Designing a minibinder against GlcR

How can a small helical protein grip a surface where prolines and aliphatic side chains lie among arginines and glutamates? Covering nonpolar groups is favorable, but burying a charge without a partner is costly. That was the problem posed by this site on the HTH-type transcriptional repressor GlcR.

The target sequence: MLTAERKRWLLDVLKSEGKLLASDLSKRLGVSEDTVRRDLRELDKAGLLQRVHGGALPRSQTSIDYTEREKESTEAKEEIGEAAARLLRPGEVVAIDGGTTPLAVAEHLPADLALTVVTHSLPAVEVLSGHPKVDCVVVGGRLIKRYRATVGIAAVDAYRMLRPDACVLGAAGVHPVGGVTIFDGEEAEVKRAMVEHAARVIVVVAGEKLGTVAPYLLIPASRITHLVTDPSASEDAVQSLRELGVEVVVA

The starting binder, 69 residues long: MEKDFRKLTPEEFIELIEREYEAGRLKTREERKEMLRIIREWGEANGMDIDVKDYYEILFTEYIFFGKR

A model of the two together, with the target as the first chain:
Amino acid sequence: MLTAERKRWLLDVLKSEGKLLASDLSKRLGVSEDTVRRDLRELDKAGLLQRVHGGALPRSQTSIDYTEREKESTEAKEEIGEAAARLLRPGEVVAIDGGTTPLAVAEHLPADLALTVVTHSLPAVEVLSGHPKVDCVVVGGRLIKRYRATVGIAAVDAYRMLRPDACVLGAAGVHPVGGVTIFDGEEAEVKRAMVEHAARVIVVVAGEKLGTVAPYLLIPASRITHLVTDPSASEDAVQSLRELGVEVVVA
Amino acid sequence: MEKDFRKLTPEEFIELIEREYEAGRLKTREERKEMLRIIREWGEANGMDIDVKDYYEILFTEYIFFGKR
Repeated sequence: MLTAERKRWLLDVLKSEGKLLASDLSKRLGVSEDTVRRDLRELDKAGLLQRVHGGALPRSQTSIDYTEREKESTEAKEEIGEAAARLLRPGEVVAIDGGTTPLAVAEHLPADLALTVVTHSLPAVEVLSGHPKVDCVVVGGRLIKRYRATVGIAAVDAYRMLRPDACVLGAAGVHPVGGVTIFDGEEAEVKRAMVEHAARVIVVVAGEKLGTVAPYLLIPASRITHLVTDPSASEDAVQSLRELGVEVVVA
Repeated sequence: MEKDFRKLTPEEFIELIEREYEAGRLKTREERKEMLRIIREWGEANGMDIDVKDYYEILFTEYIFFGKR
């Protein structure tokens, strides 16, 4: 089998089976695991899949630019935001992530819900500045304009001192084995600090992001307490998450 | 039923996960949740940072879904 035919076959298997395992592929192709790992490395470099330990998973296709993400899945995000807001209780301290799906949660907080919200998201701060009962704590730092959020050691340190009742976390991809993942390492540092000591971890993502991964891990999927998503989510991914103890809400 | 798992070395803890998997004691949602609790308590008792704790939860998840090792 030619190298080009083998790589095409690997991508077809990834699409149909949802994962690539180097040892399984070595047996099925009659080649060494090193040959398979080399092929996976080349496909990963080309952005066609995401390498993980022992194999590869489907790579997230989420836009990295906040402006582009604003235009994606708008109806789903509103329903997800409304459903996730119902998981928050009066008097809680809640960390709300950057990104357009976590913003929808902030937008749907009932006017009579008294919370303390801690956030590094400029759009979330803007929305919450008008909320009659939310006390908003702004996490400062260096502003990354394309994400409309702050990053850096000041933001990380602020979150490390926090023990929130809930963290509302966005992602580029969510996979039962690959975890909750994003594209940017500097964002990942802030978000890992934000979620580190949260009592509940509420992940909010459009369904198309389930079953996919991006390069930077925030948390294992098993750390999710609630996943709020939409009906486009893969039933297999939803089932696998539920098997880890995740409460999956399909909005 | 386990001896005090909090004192296991990393190698011994991986062996615990493998043994439970091979014995068919990680099949139900409740069994999986209990093992996740044990992983977290073991990590805490041994002063592990969050990246190390995450590694062991991912290793466990790989056994559950891929049958690793």

The binder initially met the target through its second and third helices. Each new design was made from the best one so far, which we will call the baseline, and compared with it. Every structure and outcome came from computation, not from an assay.

1. The short version for Asp54Ile/Lys68Gln: binding was predicted to worsen. On the binder's third helix, Asp54 had rested against target Pro220 and formed a salt bridge with Arg223, while Lys68, in a loop, only grazed target His53. The variant could not be placed reliably. Losing the salt bridge may have mattered, but the two substitutions were not separated.

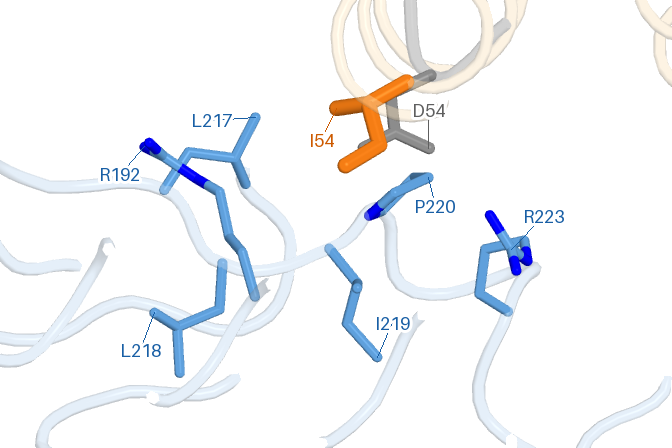
Asp54Ile near target Pro220 and Arg223, with the old side chain in gray, the new one in orange and target residues in blue. The close-ups each come from a single predicted structure, whose polar contacts are dashed; the text counts only contacts that most of the models share.

2. The binder carrying Thr61Ala was predicted to outperform the baseline. This third-helix position touched target Val177 before and after, while elsewhere binder Ile50 lost its packing against target Glu196. The contacts did not explain the gain, though a small nonpolar group may suit a valine neighbor better than threonine does. Ala61 was carried forward.

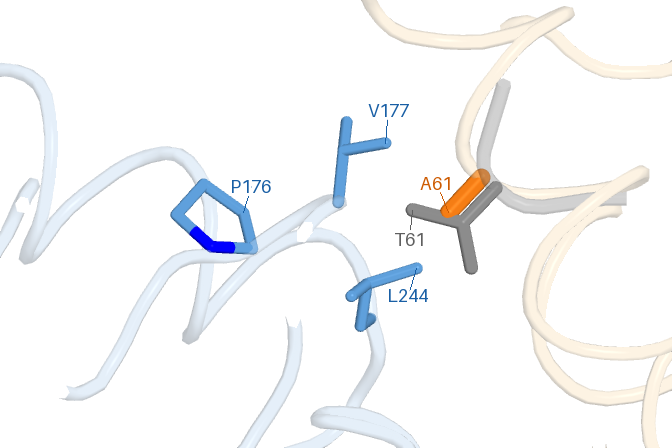
Thr61Ala beside target Pro176, Val177 and Leu244.

3. The Leu36Glu/Ile50Val variant's predicted engagement with the target faded sharply. Leu36, on the binder's second helix, had leaned on target Ser222, while Ile50, on the third, only brushed target Glu196 and Arg223. No dependable arrangement emerged. Putting a charge where leucine had packed was a plausible cause, although the valine could have contributed.

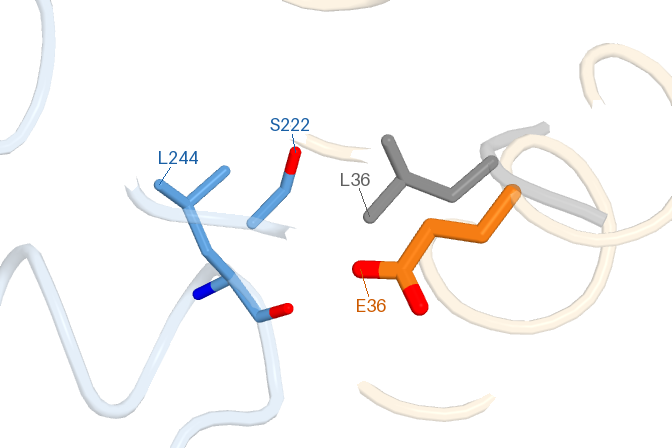
Leu36Glu, overlaid on the earlier design's pose, near target Ser222 and Leu244.

4. For Phe60Leu, the prediction was much worse binding. Phe60, on the binder's third helix, had made only glancing contact with target Leu244, yet with leucine the binder's placement became uncertain. So slight a contact did not explain the loss; perhaps the ring supported the binder's own fold.

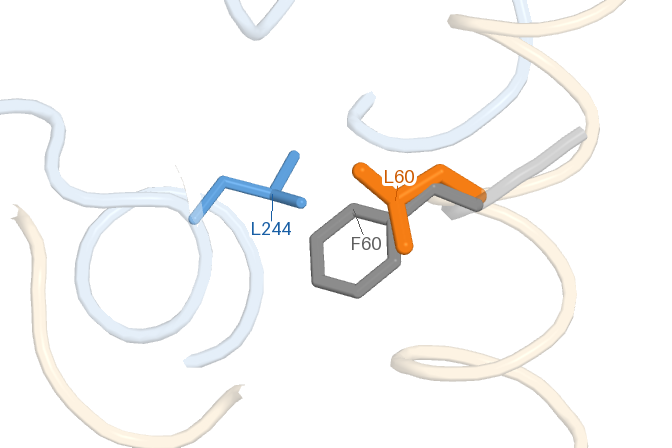
Phe60Leu next to target Leu244.

5. With Arg40Gln, the binder was predicted to fall far below the baseline. Arg40 had reached from the binder's second helix to hydrogen-bond with the backbone of target Ser222, and the variant gave no trustworthy complex. Glutamine can also donate hydrogen bonds, so arginine's reach or charge may have been what counted.

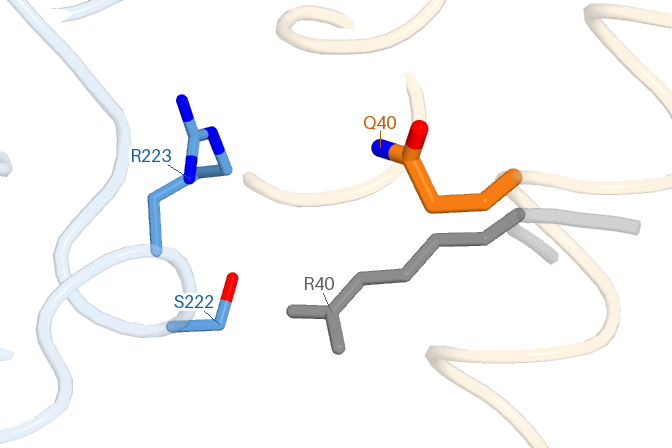
Arg40Gln beside target Ser222 and Arg223.

6. The Arg29Phe/Phe66Val variant's computed hold on the target weakened greatly. On the binder's second helix, Arg29 had hydrogen-bonded to the backbone of target Arg242; on the third, Phe66 had lain against target Lys19, Leu21, His175 and Val177. The new binding geometry was unresolved, and either the missing hydrogen-bond donor or the missing ring at position 66 could have been responsible.

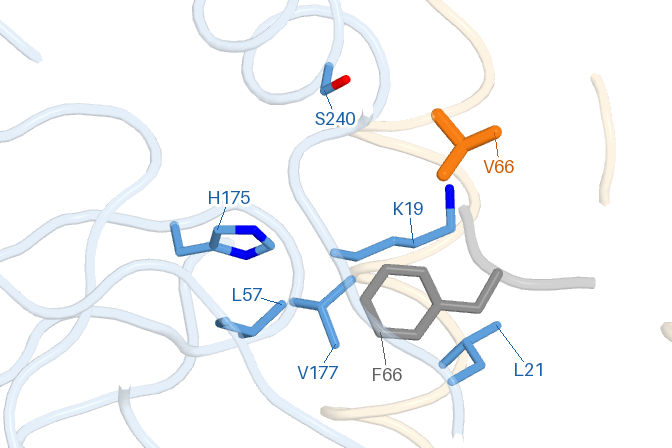
Phe66Val, superimposed on the earlier pose, near target Lys19, Leu21, His175 and Val177.

7. The short version for Asp54Tyr: binding was predicted to improve. Aspartate had touched target Pro220 and paired with Arg223. Tyrosine gave up the salt bridge but lay against both residues and extended to target Leu217 and Ile219. Binder Arg40 and Glu57 also gained packing against target Arg223, and binder Arg29 gained a hydrogen bond to the backbone of target Gly245. Broader nonpolar coverage apparently outweighed the lost charge pair, and Tyr54 joined Ala61 in the baseline.

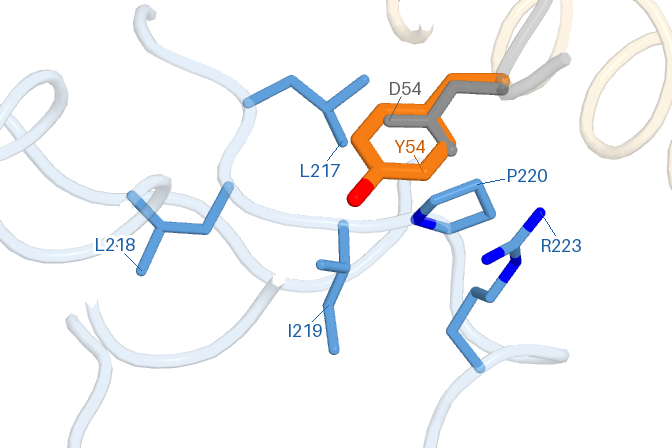
Asp54Tyr with target Leu217, Ile219, Pro220 and Arg223.

8. The binder carrying Tyr54Trp/Ala61Asn was predicted to underperform this baseline badly. Its Tyr54 had covered target Leu217, Ile219, Pro220 and Arg223, and its Ala61 had met target Val177. Both replacements were larger, and no convincing complex resulted. Crowding or a polar amide beside valine might have been at fault, but this design could not distinguish them.

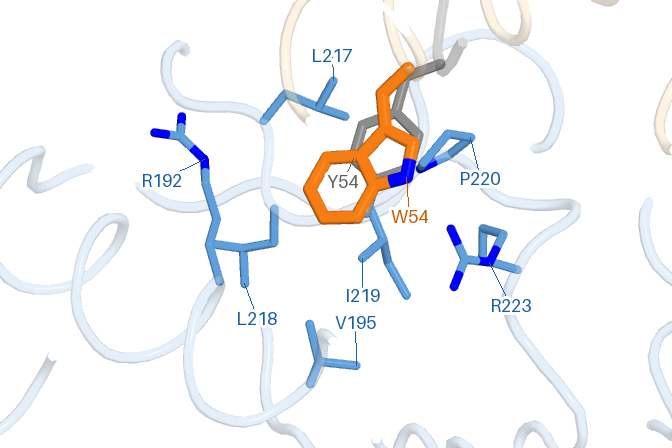
Tyr54Trp near target Leu217, Ile219, Pro220 and Arg223.

9. The Glu57Arg variant's modelled engagement dropped steeply. Glu57, on the binder's third helix, had contacted target Pro220, hydrogen-bonded to Ser222 and formed a salt bridge with Arg223. The variant's position was uncertain, but reversing the charge presumably turned attraction to that target arginine into repulsion.

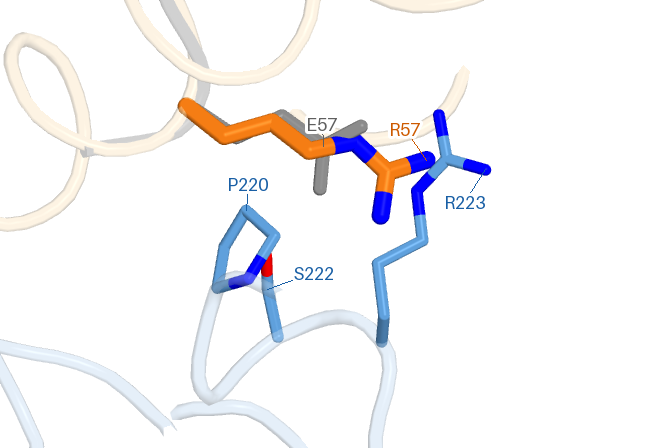
Glu57Arg, laid over the earlier pose, beside target Pro220, Ser222 and Arg223.

10. For Ile50Tyr/Phe66Asp, the prediction was far poorer binding. Binder Ile50 had skimmed target Glu196 and Arg223, whereas binder Phe66 had nestled against target Lys19, Leu21, Leu57 and Val177. No reliable new contacts could be read. A carboxylate would probably suit that largely nonpolar patch poorly, though the bulkier residue at position 50 may have shared the blame.

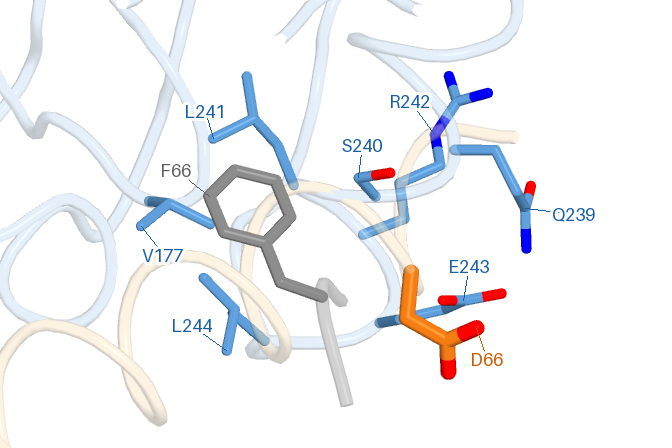
Phe66Asp, overlaid on the earlier pose, with target Val177, Ser240, Glu243 and Leu244.

11. Carrying Phe66Leu alone, the binder was predicted to trail the baseline by a wide margin. Without the ring that had met target Lys19, Leu21, Leu57 and Val177, it had no well-defined placement. Because leucine is also hydrophobic, the result suggested that this patch needed phenylalanine's size or flat shape.

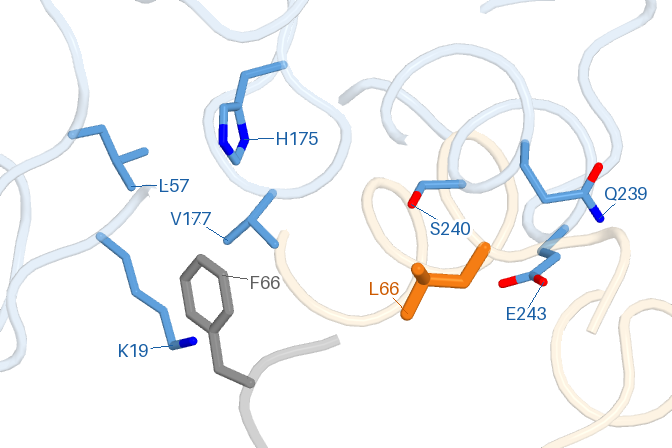
Phe66Leu, superimposed on the earlier pose, near target Lys19, Leu57, His175 and Val177.

12. The Phe65Leu variant's predicted grip loosened greatly. On the binder's third helix, Phe65 had spanned target Pro176, Val177, Ser240, Glu243 and Leu244; leucine retained only Pro176 and Ser240. Binder Arg32 traded its salt bridge with target Glu243 for a backbone hydrogen bond. Binder Ala61 left target Val177 and, along with binder Ile64, met target Leu244, while binder Phe66 lost target Leu21. The smaller side chain seemed to unsettle the surrounding interface.

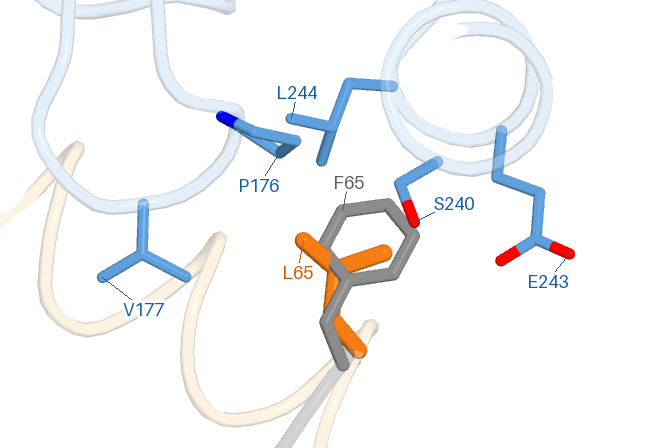
Phe65Leu among target Pro176, Val177, Ser240, Glu243 and Leu244.

13. The short version for Phe65Arg/Phe66Leu: much weaker binding was expected. This design removed both neighboring rings, one from the target patch around Pro176 and Leu244, the other from that around Leu21, and left no credible bound arrangement. Phe66Leu had already been damaging alone, so arginine's share remained unknown.

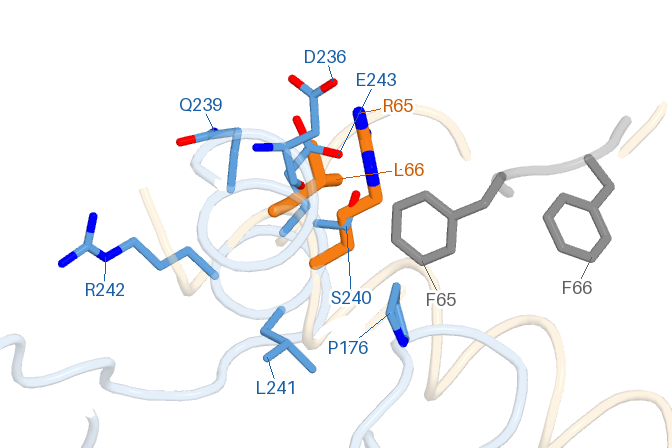
Phe65Arg/Phe66Leu, laid over the earlier pose, near target Pro176, Ser240 and Glu243.

14. The binder bearing Phe65Tyr fell far short of the baseline in predicted binding. Only a hydroxyl was added to the ring that had sat against target Pro176, Val177, Ser240, Glu243 and Leu244, yet the complex could no longer be modelled with confidence. The site may have lacked either room or a hydrogen-bond partner for that group.

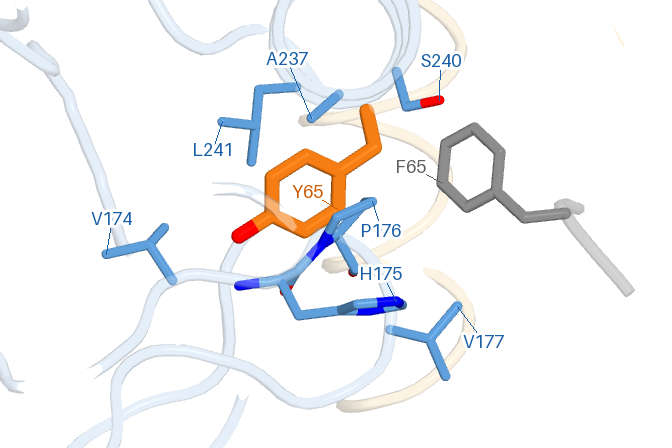
Phe65Tyr, overlaid on the earlier pose, near target His175, Pro176, Val177 and Ser240.

15. With Tyr54Trp alone, computed engagement declined sharply. Tryptophan kept target Ile219 and Pro220 and picked up Leu218, but lost Leu217 and Arg223. Packing also disappeared between binder Arg40 and target Arg223, and between binder Ile58 and target Leu217. The larger ring apparently fitted this surface less well. It could have accounted for the eighth design's loss, leaving the effect of Ala61Asn unsettled.

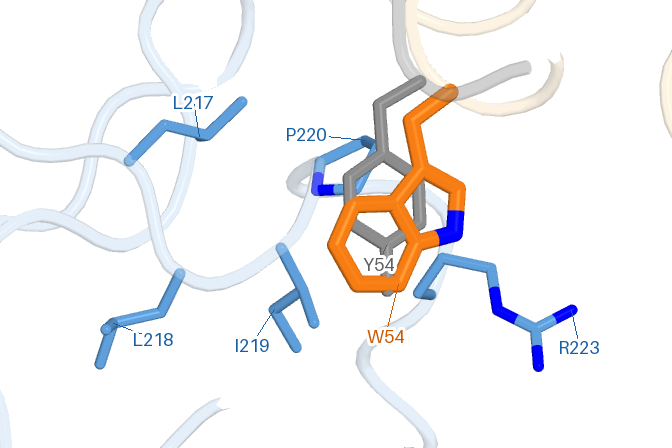
Tyr54Trp beside the target stretch from Leu217 to Pro220, and Arg223.

16. For Arg29Leu/Asp51Met, the prediction was better binding. Binder Arg29 had touched target Gly245 and hydrogen-bonded to its backbone; leucine instead rested against target Glu243. On the binder's third helix, Asp51 had lacked a steady target partner, whereas methionine reached target Arg192. Both new side chains may have used the carbon stems of charged residues as packing surfaces, although neither could be credited separately. Both were kept.

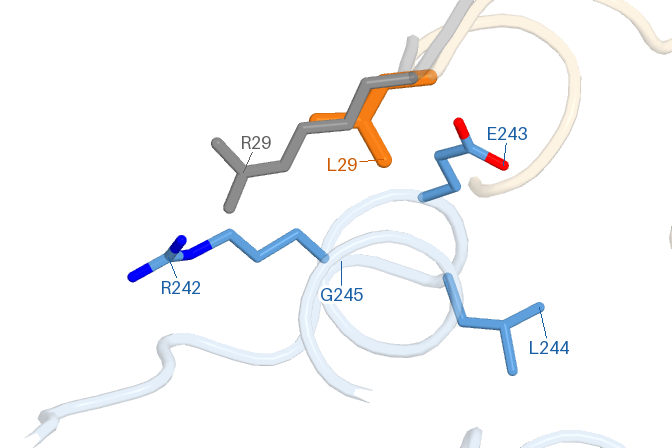
Arg29Leu near target Arg242, Glu243, Leu244 and Gly245.

The best design overall thus carried Arg29Leu/Asp51Met/Asp54Tyr/Thr61Ala. It was predicted to bind far better than the starting binder, with a confidently modelled interface.

Its sequence: MEKDFRKLTPEEFIELIEREYEAGRLKTLEERKEMLRIIREWGEANGMDIMVKYYYEILFAEYIFFGKR

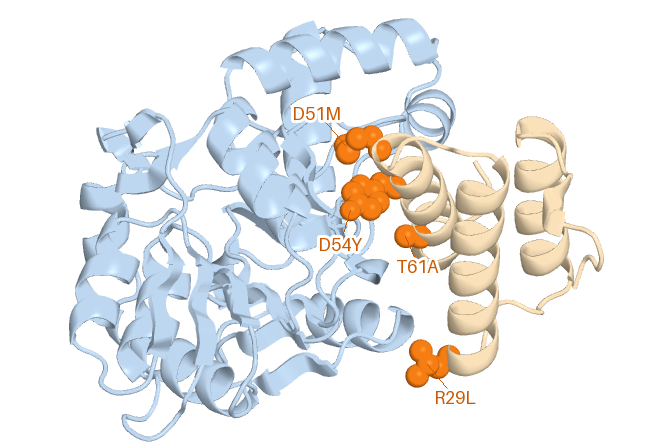
The whole final complex, with the target in pale blue, the binder in pale orange and side chains that differ from the start as orange spheres.

So what did this target want? Along the binder's third helix, the predictions favored phenylalanine at 65, against the target patch around Pro176 and Leu244, and again at 66, against target Lys19, Leu21, Leu57 and Val177. They favored tyrosine at 54 across target Ile219, Pro220 and Arg223, glutamate at 57 to meet target Ser222 and Arg223, and a small alanine at 61 beside target Val177. On the second helix, they favored arginine at 40 for the backbone of target Ser222. Leucines at binder positions 29 and 36 and methionine at 51 were supported only by paired substitutions.

The predictions argued against shrinking the binder's rings at 60, 65 or 66, adding a hydroxyl at 65, enlarging 54 to tryptophan, reversing the charge at 57 or exchanging the arginine at 40 for glutamine. Overall, they favored closely fitted nonpolar packing, with polar contacts preserved around target Ser222 and Arg223.